# Nanobody edits at a helical site on a truncated hemoglobin

A histidine on a helix near the C-terminus marks this site on the group 1 truncated hemoglobin of Shimazuella, where CDR2 and CDR3 of the starting nanobody converge. All structures and binding outcomes described here are computed predictions, and none has been measured.

Target sequence: MEDESIYDSFGGEKTIAAIVHEFHHLLVTDEKLAHYFQDVNLNHLRIGQMTLLIIYLFGGPNRYHGKNMREIHKGLYISSEAYERAVTHFKKAMKKYNTPIRLMAKVEALLRGVKPHIVMK

Starting nanobody: QVQLVESGGGSVQAGGSLRLSCAASGQTSRLYGLGWFRQAPGKEREGVAALVRYLGTTYYADSVKGRFTVSLDNAKNTVYLQMNSLKPEDTALYYCAAASRLSSPDRPFGNFDYWGQGTQVTVSA

The two are predicted to dock like this:
């Protein structure tokens, strides 16, 4: 019995990159989250780094060499509510790209496991 | 499957240092936790140090905090335990362990699924 990584379940990086691009769009256009993304000149760099980080988090190739997830979010004081809004946007992005429901559930469970490491309490 | 192979154990006098290594092979892309446990004769196995892969967070048992450091070399799929200022009470069989699920910060040593065979560390007075 083979237990696939989330990365392998997406069939590689192409679909993940598309999802992350949509996710970033949803984040920067959400009025309650937009203040985290004020410098629009960084959008292209942010999308690229976010894609590499998500690919790695999903068990794919490690091409990401920046700060880890906790360090990236340190000092941002992300509330539980803001985190849940971000998860909702990621789910919307996955739905746009026809992600199977079981795979969406695996991703949501992973993101819920990450939350306590990101959100300051 | 996942295989974990420890090395670097041995004998050292109190105050000395050792560095343990654990090479992970197999389906390592599913591992979200890497860490070290130890078991002294007649005692229960206890968590020593853990690293949450992908997130970079580390946890330590109170008894080793400040003396031991866990780290990961992603390119080699190798986790290390640097043990400094060793004491006789650190004498134990040290196990490398891995987890397929993220641990809670409240229970950093829970949910480890894969285990190495162990490497002996002996610290003499």
């Amino acid at each position: 019995m083979e237990d696939e990584s989330i990365y392998d379940s997406f069939g590689g990086e192409k679909t993940i990159a598309a999802i992350v691009h949509e996710f970033h769009h949803l984040l920067v256009t959400d009025e309650k989250l937009a203040h985290y993304f004020q410098d629009v000149n960084l959008n292209h760099l942010r999308i690229g780094q976010m894609t590499l980080l998500i690919i790695y988090l999903f068990g794919g190739p490690n091409r990401y060499h920046g700060k880890n997830m906790r360090e990236i979010h340190k000092g941002l004081y992300i509330s539980s509510e803001a985190y849940e809004r971000a998860v909702t946007h990621f789910k919307k992005a996955m739905k746009k790209y026809n992600t199977p429901i079981r795979l969406m559930a695996k991703v949501e469970a992973l993101l819920r496991g990450v939350k306590p490491h990101i959100v300051m309490k | 499957q996942v295989q974990l192979v420890e090395s670097g154990g041995g004998s050292v006098q109190a105050g000395g240092s050792l560095r343990l290594s654990c090479a992970a092979s197999g389906q390592t892309s599913r591992l979200y936790g890497l860490g070290w446990f130890r078991q002294a004769p007649g005692k229960e196995r206890e968590g020593v140090a853990a690293l949450v892969r992908y997130l970079g967070t580390t946890y330590y048992a109170d008894s080793v905090k400040g003396r031991f450091t866990v780290s990961l070399d992603n390119a080699k799929n190798t986790v290390y335990l640097q043990m400094n200022s060793l004491k006789p009470e650190d004498t134990a069989l040290y196990y490398c362990a891995a987890a397929s699920r993220l641990s809670s910060p409240d229970r950093p040593f829970g949910n480890f699924d894969y285990w190495g065979q162990g490497t002996q560390v002996t610290v003499s007075a």

Numbering is sequential along each chain and follows no antibody scheme. The histidine, target H117, contacts binder V52, L55 and P105 and hydrogen bonds to the backbone of binder S103. Nearby, binder L102 rests on target G113 and V114, binder Y32 meets target L57 and L110, and binder Y54 lies against target Y56 and L57. Binder R30 reaches the target's acidic N-terminal loop.

Each candidate is built from the best design so far, called the parent, and compared with it.

## CDR3 and the target's acidic N-terminus

D113N leaves predicted affinity about the same. Neither side chain at this CDR3 position holds a steady contact with the target, which may be why the charge matters little. The starting design remains the parent.

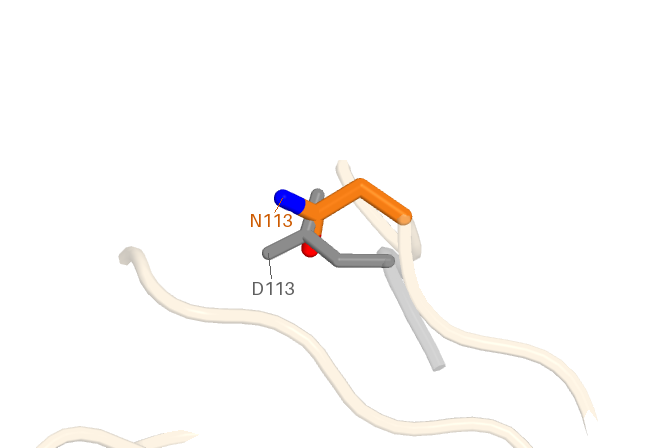
D113N, with no target residue near enough to draw; close-ups show the old side chain in gray, the new in orange and target residues in blue. Throughout, dashed lines are the polar contacts of just the one model drawn; the discussion ignores those that don't recur across predictions.

Q27R comes out level in the prediction. In CDR1, the glutamine grazes target E2, whereas the arginine lies against D3, and binder S29 loses contact with target G59. The complementary charge brings no evident gain, perhaps because water screens it, and the edit is dropped.

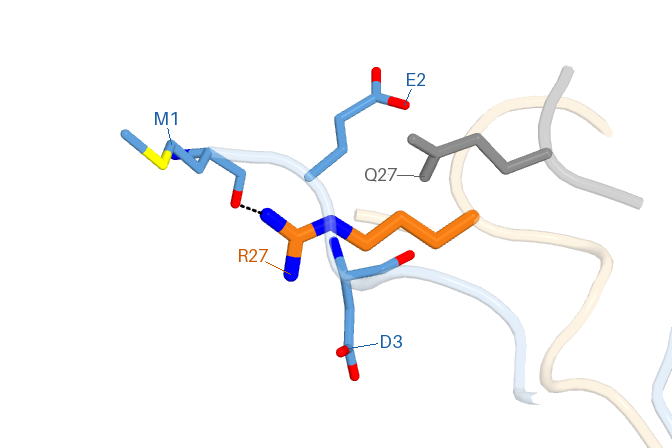
Q27R beside target M1, E2 and D3.

With R30Q/Y59T/S103L, predicted affinity is essentially unchanged. Binder position 30 gives up its salt bridge to target D3 and its packing along D3, E4 and S5. Position 59 loses a marginal contact with target H117, while L103 retains the backbone hydrogen bond to that histidine. The salt bridge appears dispensable, although the edits could offset one another. The parent stays.

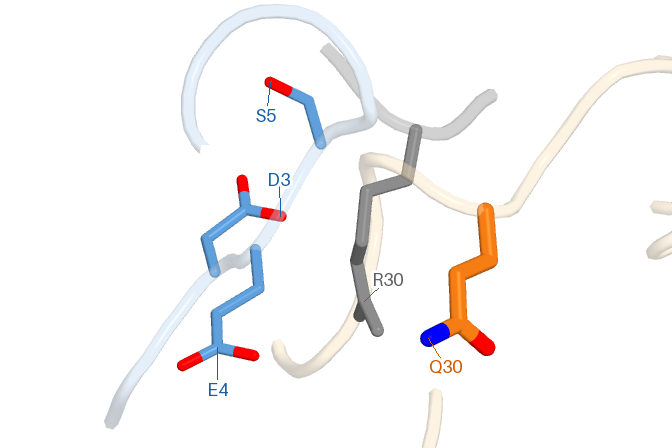
R30Q beside target D3, E4 and S5.

## CDR2 and CDR3 around target V114 and H117

L55P decreases predicted affinity sharply. The parent's CDR2 leucine touches target M69, V114 and H117, and its backbone hydrogen bonds to N68. The proline candidate cannot be placed reliably on the target and is discarded. Proline restricts the backbone and lacks an amide hydrogen, so it may disrupt the loop shape behind these contacts.

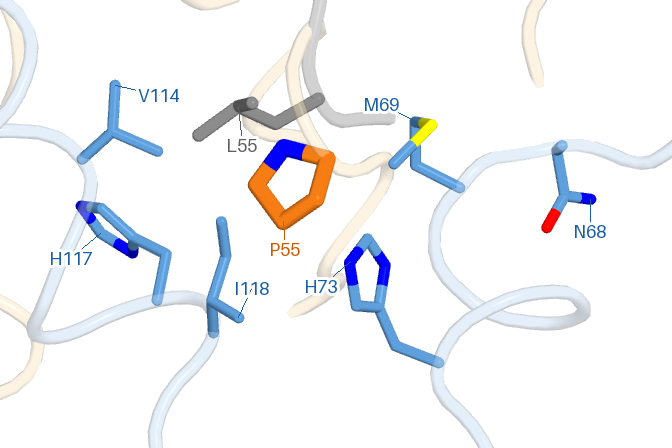
L55P with target N68, M69, H73, V114, H117 and I118.

L102F increases predicted affinity by a large margin. This CDR3 side chain keeps its contacts with target G113 and V114 and now reaches L110. Glycine leaves a shallow space on a helix surface, and the broad ring plausibly fills it better than leucine. Elsewhere, binder L55 gains a backbone hydrogen bond with target M69, and CDR1 trades contacts at target L57 and G59 for new ones at D3. This candidate becomes the parent.

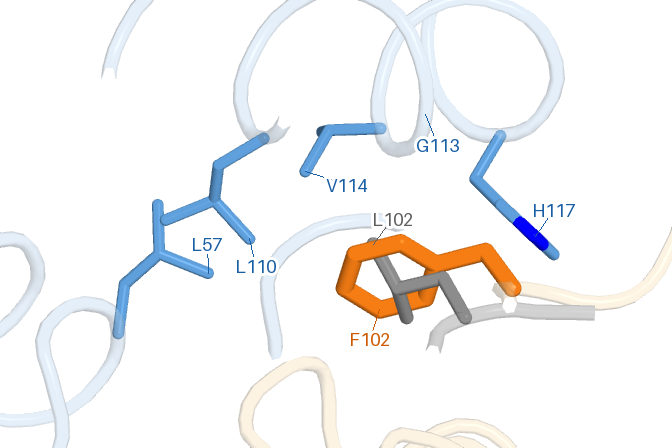
L102F with target L57, L110, G113, V114 and H117.

G33D/F102L/S103P comes out far behind in the prediction. No dependable binding arrangement emerges. The edits remove the ring at binder position 102, put proline where the backbone bonds to target H117, and add charge at a CDR1 position that had no steady contact. Their separate effects are unresolved, and none is kept.

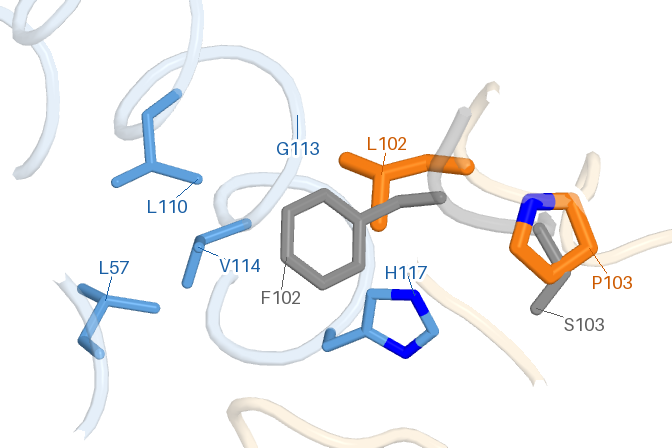
F102L/S103P laid onto the parent's pose, with target L57, L110, G113, V114 and H117.

## CDR2 along target Y56, L57 and M69

Predicted affinity is much lower with Y54F. The ring still meets target Y56 and L57 but no longer reaches G59. Hydrogen bonds from binder S29 to target D3 and from binder L55 to target M69 also disappear, although other contacts form. The missing hydroxyl has no identified hydrogen bond partner on the target, so the contacts do not fully explain so large a drop. The parent is retained.

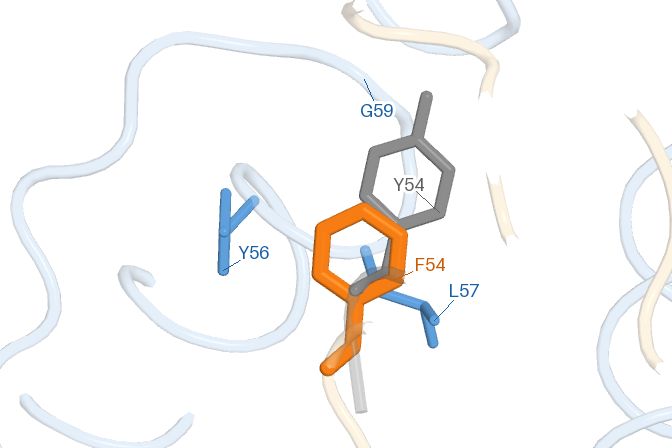
Y54F beside target Y56, L57 and G59.

Y54F/F102L/S103G is expected to hurt binding greatly. Here binder F54 keeps the tyrosine's contacts, and G103 preserves the backbone bond to target H117. Binder L102, however, falls short of target L110, and the backbone bond between binder L55 and target M69 is lost. The smaller side chain at 102 is a likely contributor, but this rejected candidate does not isolate it.

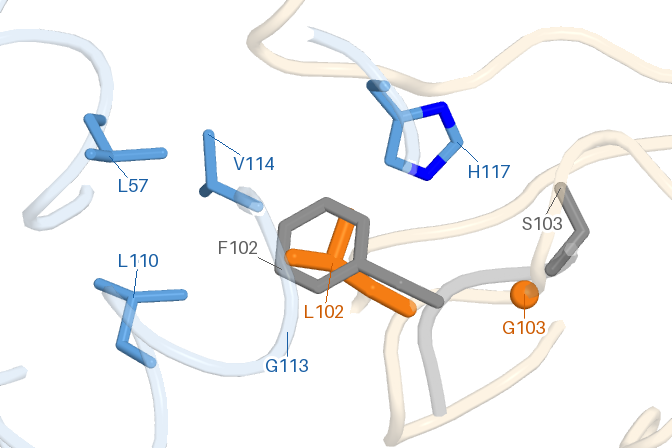
F102L/S103G with target L57, L110, G113, V114 and H117.

L55F makes no clear difference to predicted affinity. The ring adds target R70 and I118 to the leucine's contacts, and its backbone bonds to R70 in place of M69. Binder Y54 takes over the backbone pairing with M69 but loses target G59. Gains and losses may cancel, and the parent keeps leucine.

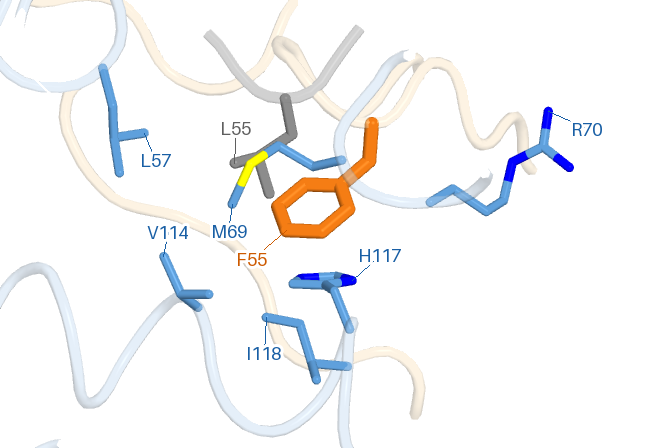
L55F with target L57, M69, R70, V114, H117 and I118.

## CDR1 between target D3 and L110

R30E is about neutral in the prediction. In this parent the arginine only brushes target D3, and the glutamate makes similarly slight contact with target K106. Tolerance of a charge reversal suggests that binder position 30 contributes little. The edit is not carried forward.

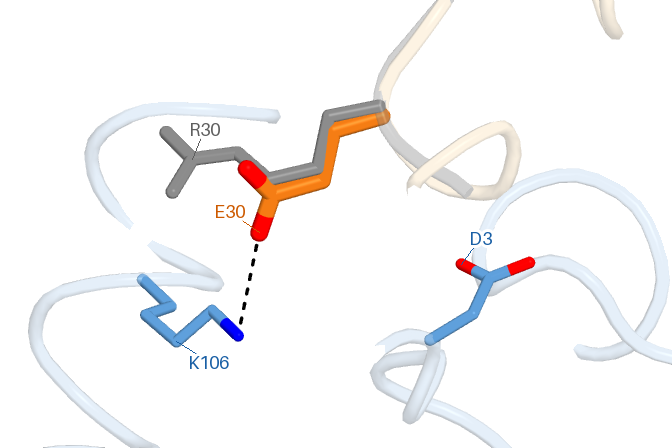
R30E with target D3 and K106.

With Y32H, predicted affinity decreases steeply. The tyrosine sits against target L110, whereas the smaller, more polar histidine hardly reaches it. The backbone bond between binder L55 and target M69 is also lost. A large ring may be needed both to cover the target leucine and to seat the neighboring loops, and the parent keeps Y32.

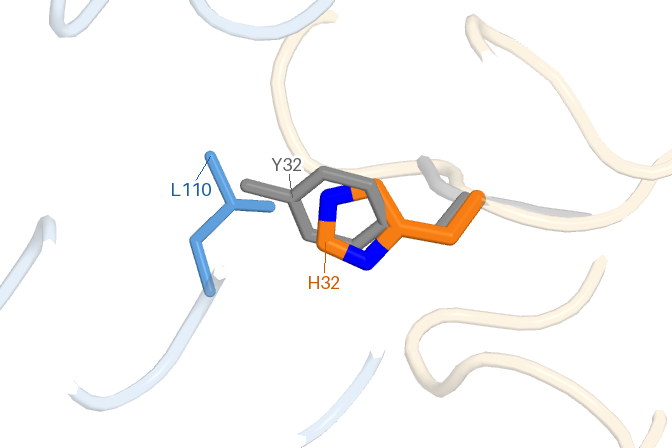
Y32H beside target L110.

## The surface from target G59 to I118

S29F/Y54F/L55F comes out ahead in the prediction. Binder F29 exchanges the serine's hydrogen bonds to target D3 for packing against E4, S5 and G59. Binder F54 stays on target Y56 and L57 and pairs its backbone with that of M69, while binder F55 covers target M69, R70, H117 and I118. Binder F102 extends to target L57 and H117, and Y32 regains its hydrogen bond to the L57 backbone.

All three edits enter the new parent. Since Y54F alone is strongly unfavorable and L55F alone is neutral, their effects may depend on context. S29F is not tested alone, so the gain belongs to the combination.

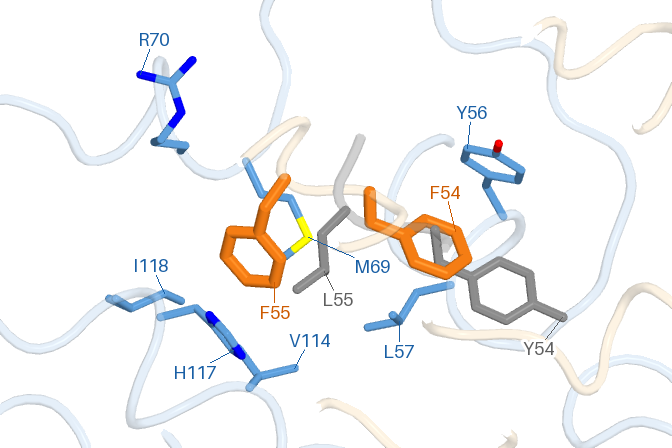
Y54F/L55F with target Y56, L57, M69, R70, V114, H117 and I118.

For F29S/F54W/F102N, predicted affinity is far lower. The candidate has no trustworthy placement on the target and is set aside. Asparagine puts a small polar group where binder F102 covered a largely nonpolar patch, tryptophan may crowd position 54, and serine removes the ring at 29. Any of these could contribute.

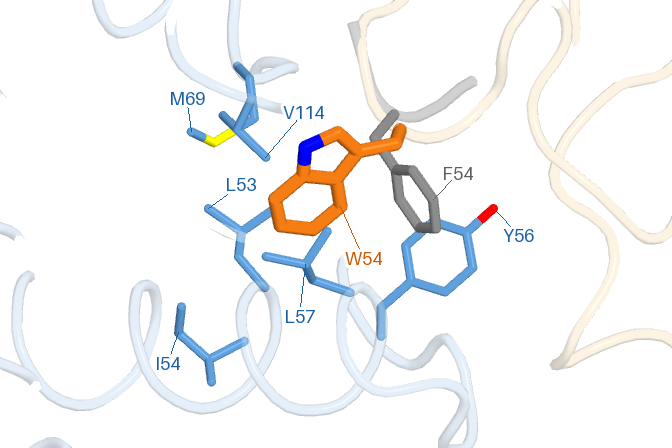
F54W with target L53, I54, Y56, L57, M69 and V114.

F102I is expected to hurt binding. Isoleucine maintains contact with target L110, G113, V114 and H117 but misses L57. Hydrophobicity alone therefore seems insufficient, and the longer, flat ring probably bridges the two helical segments better. The parent keeps F102.

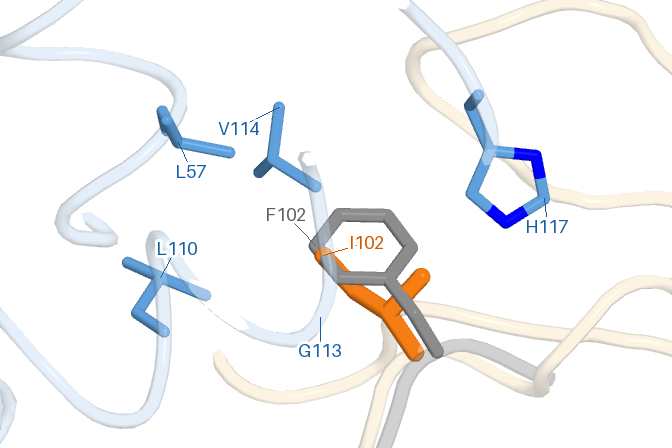
F102I with target L57, L110, G113, V114 and H117.

## CDR2 at target N68 and R70

Predicted affinity is higher with G56F. The binder's glycine only skims target N68 and R70, whereas phenylalanine rests against N68 and forms a backbone hydrogen bond to R70. Neighboring binder F55 loses its backbone bond to N68, but the added contact at this edge apparently outweighs that loss. The candidate becomes the parent.

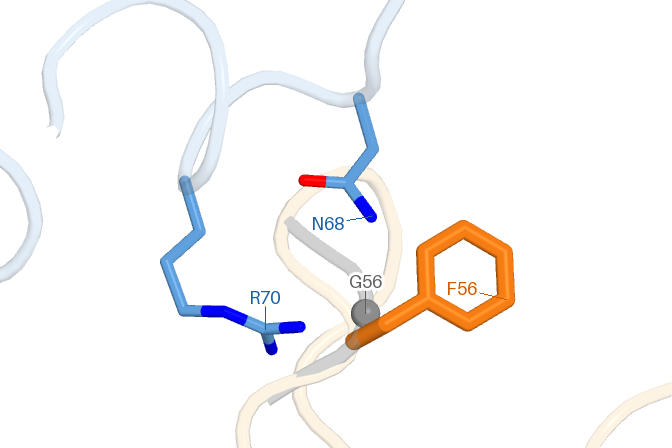
G56F beside target N68 and R70.

F55L falls far behind the parent in the prediction. Leucine touches target M69, V114 and H117 but gives up R70 and I118. The backbone pairing with M69 moves from binder position 54 back to 55, binder F29 leaves target G59, and binder Y32 loses its bond to target L57. Leucine and phenylalanine were interchangeable in an earlier parent, so the surrounding edits appear to have made the ring important. The edit is rejected.

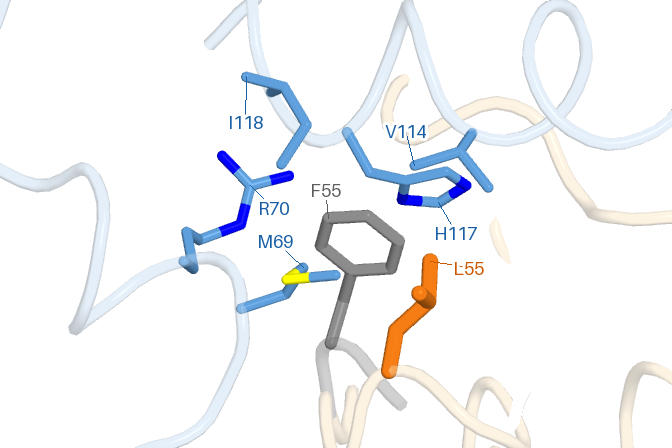
F55L with target M69, R70, V114, H117 and I118.

## The interface as a whole

The best design carries S29F/Y54F/L55F/G56F/L102F. Its predicted affinity is much higher than that of the starting nanobody, and its interface is modelled with confidence.

Final nanobody: QVQLVESGGGSVQAGGSLRLSCAASGQTFRLYGLGWFRQAPGKEREGVAALVRFFFTTYYADSVKGRFTVSLDNAKNTVYLQMNSLKPEDTALYYCAAASRFSSPDRPFGNFDYWGQGTQVTVSA

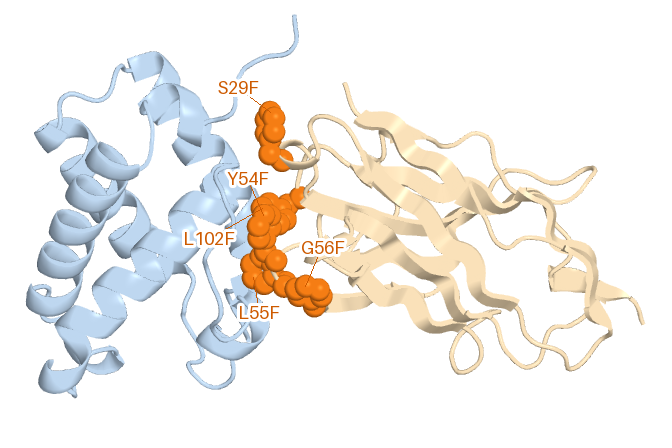
The final complex, with the target in pale blue, the binder in pale orange and side chains that differ from the start as orange spheres.

The predictions favor aromatic coverage of this target's largely nonpolar helical surface, supported by backbone hydrogen bonds. Binder position 102 does best with phenylalanine, which spans target L57, L110, G113, V114 and H117. Position 32 favors tyrosine over histidine beside target L57 and L110, and position 56 favors phenylalanine over glycine at target N68 and R70.

Phenylalanines at binder positions 29, 54 and 55 are favored as a set, with F55 reaching target R70 and I118. Binder V52, P105 and the backbone of S103 continue to engage target H117, and framework N74 hydrogen bonds to target Y56. Of these, only position 103 is varied, and never alone.

Changes of charge at binder positions 27, 30 and 113 offer no predicted benefit, despite the target's acidic N-terminus. The predictions argue against proline at 55, smaller side chains at 32 or 102, Y54F on its own, and a return to leucine at 55 once the neighboring rings are in place.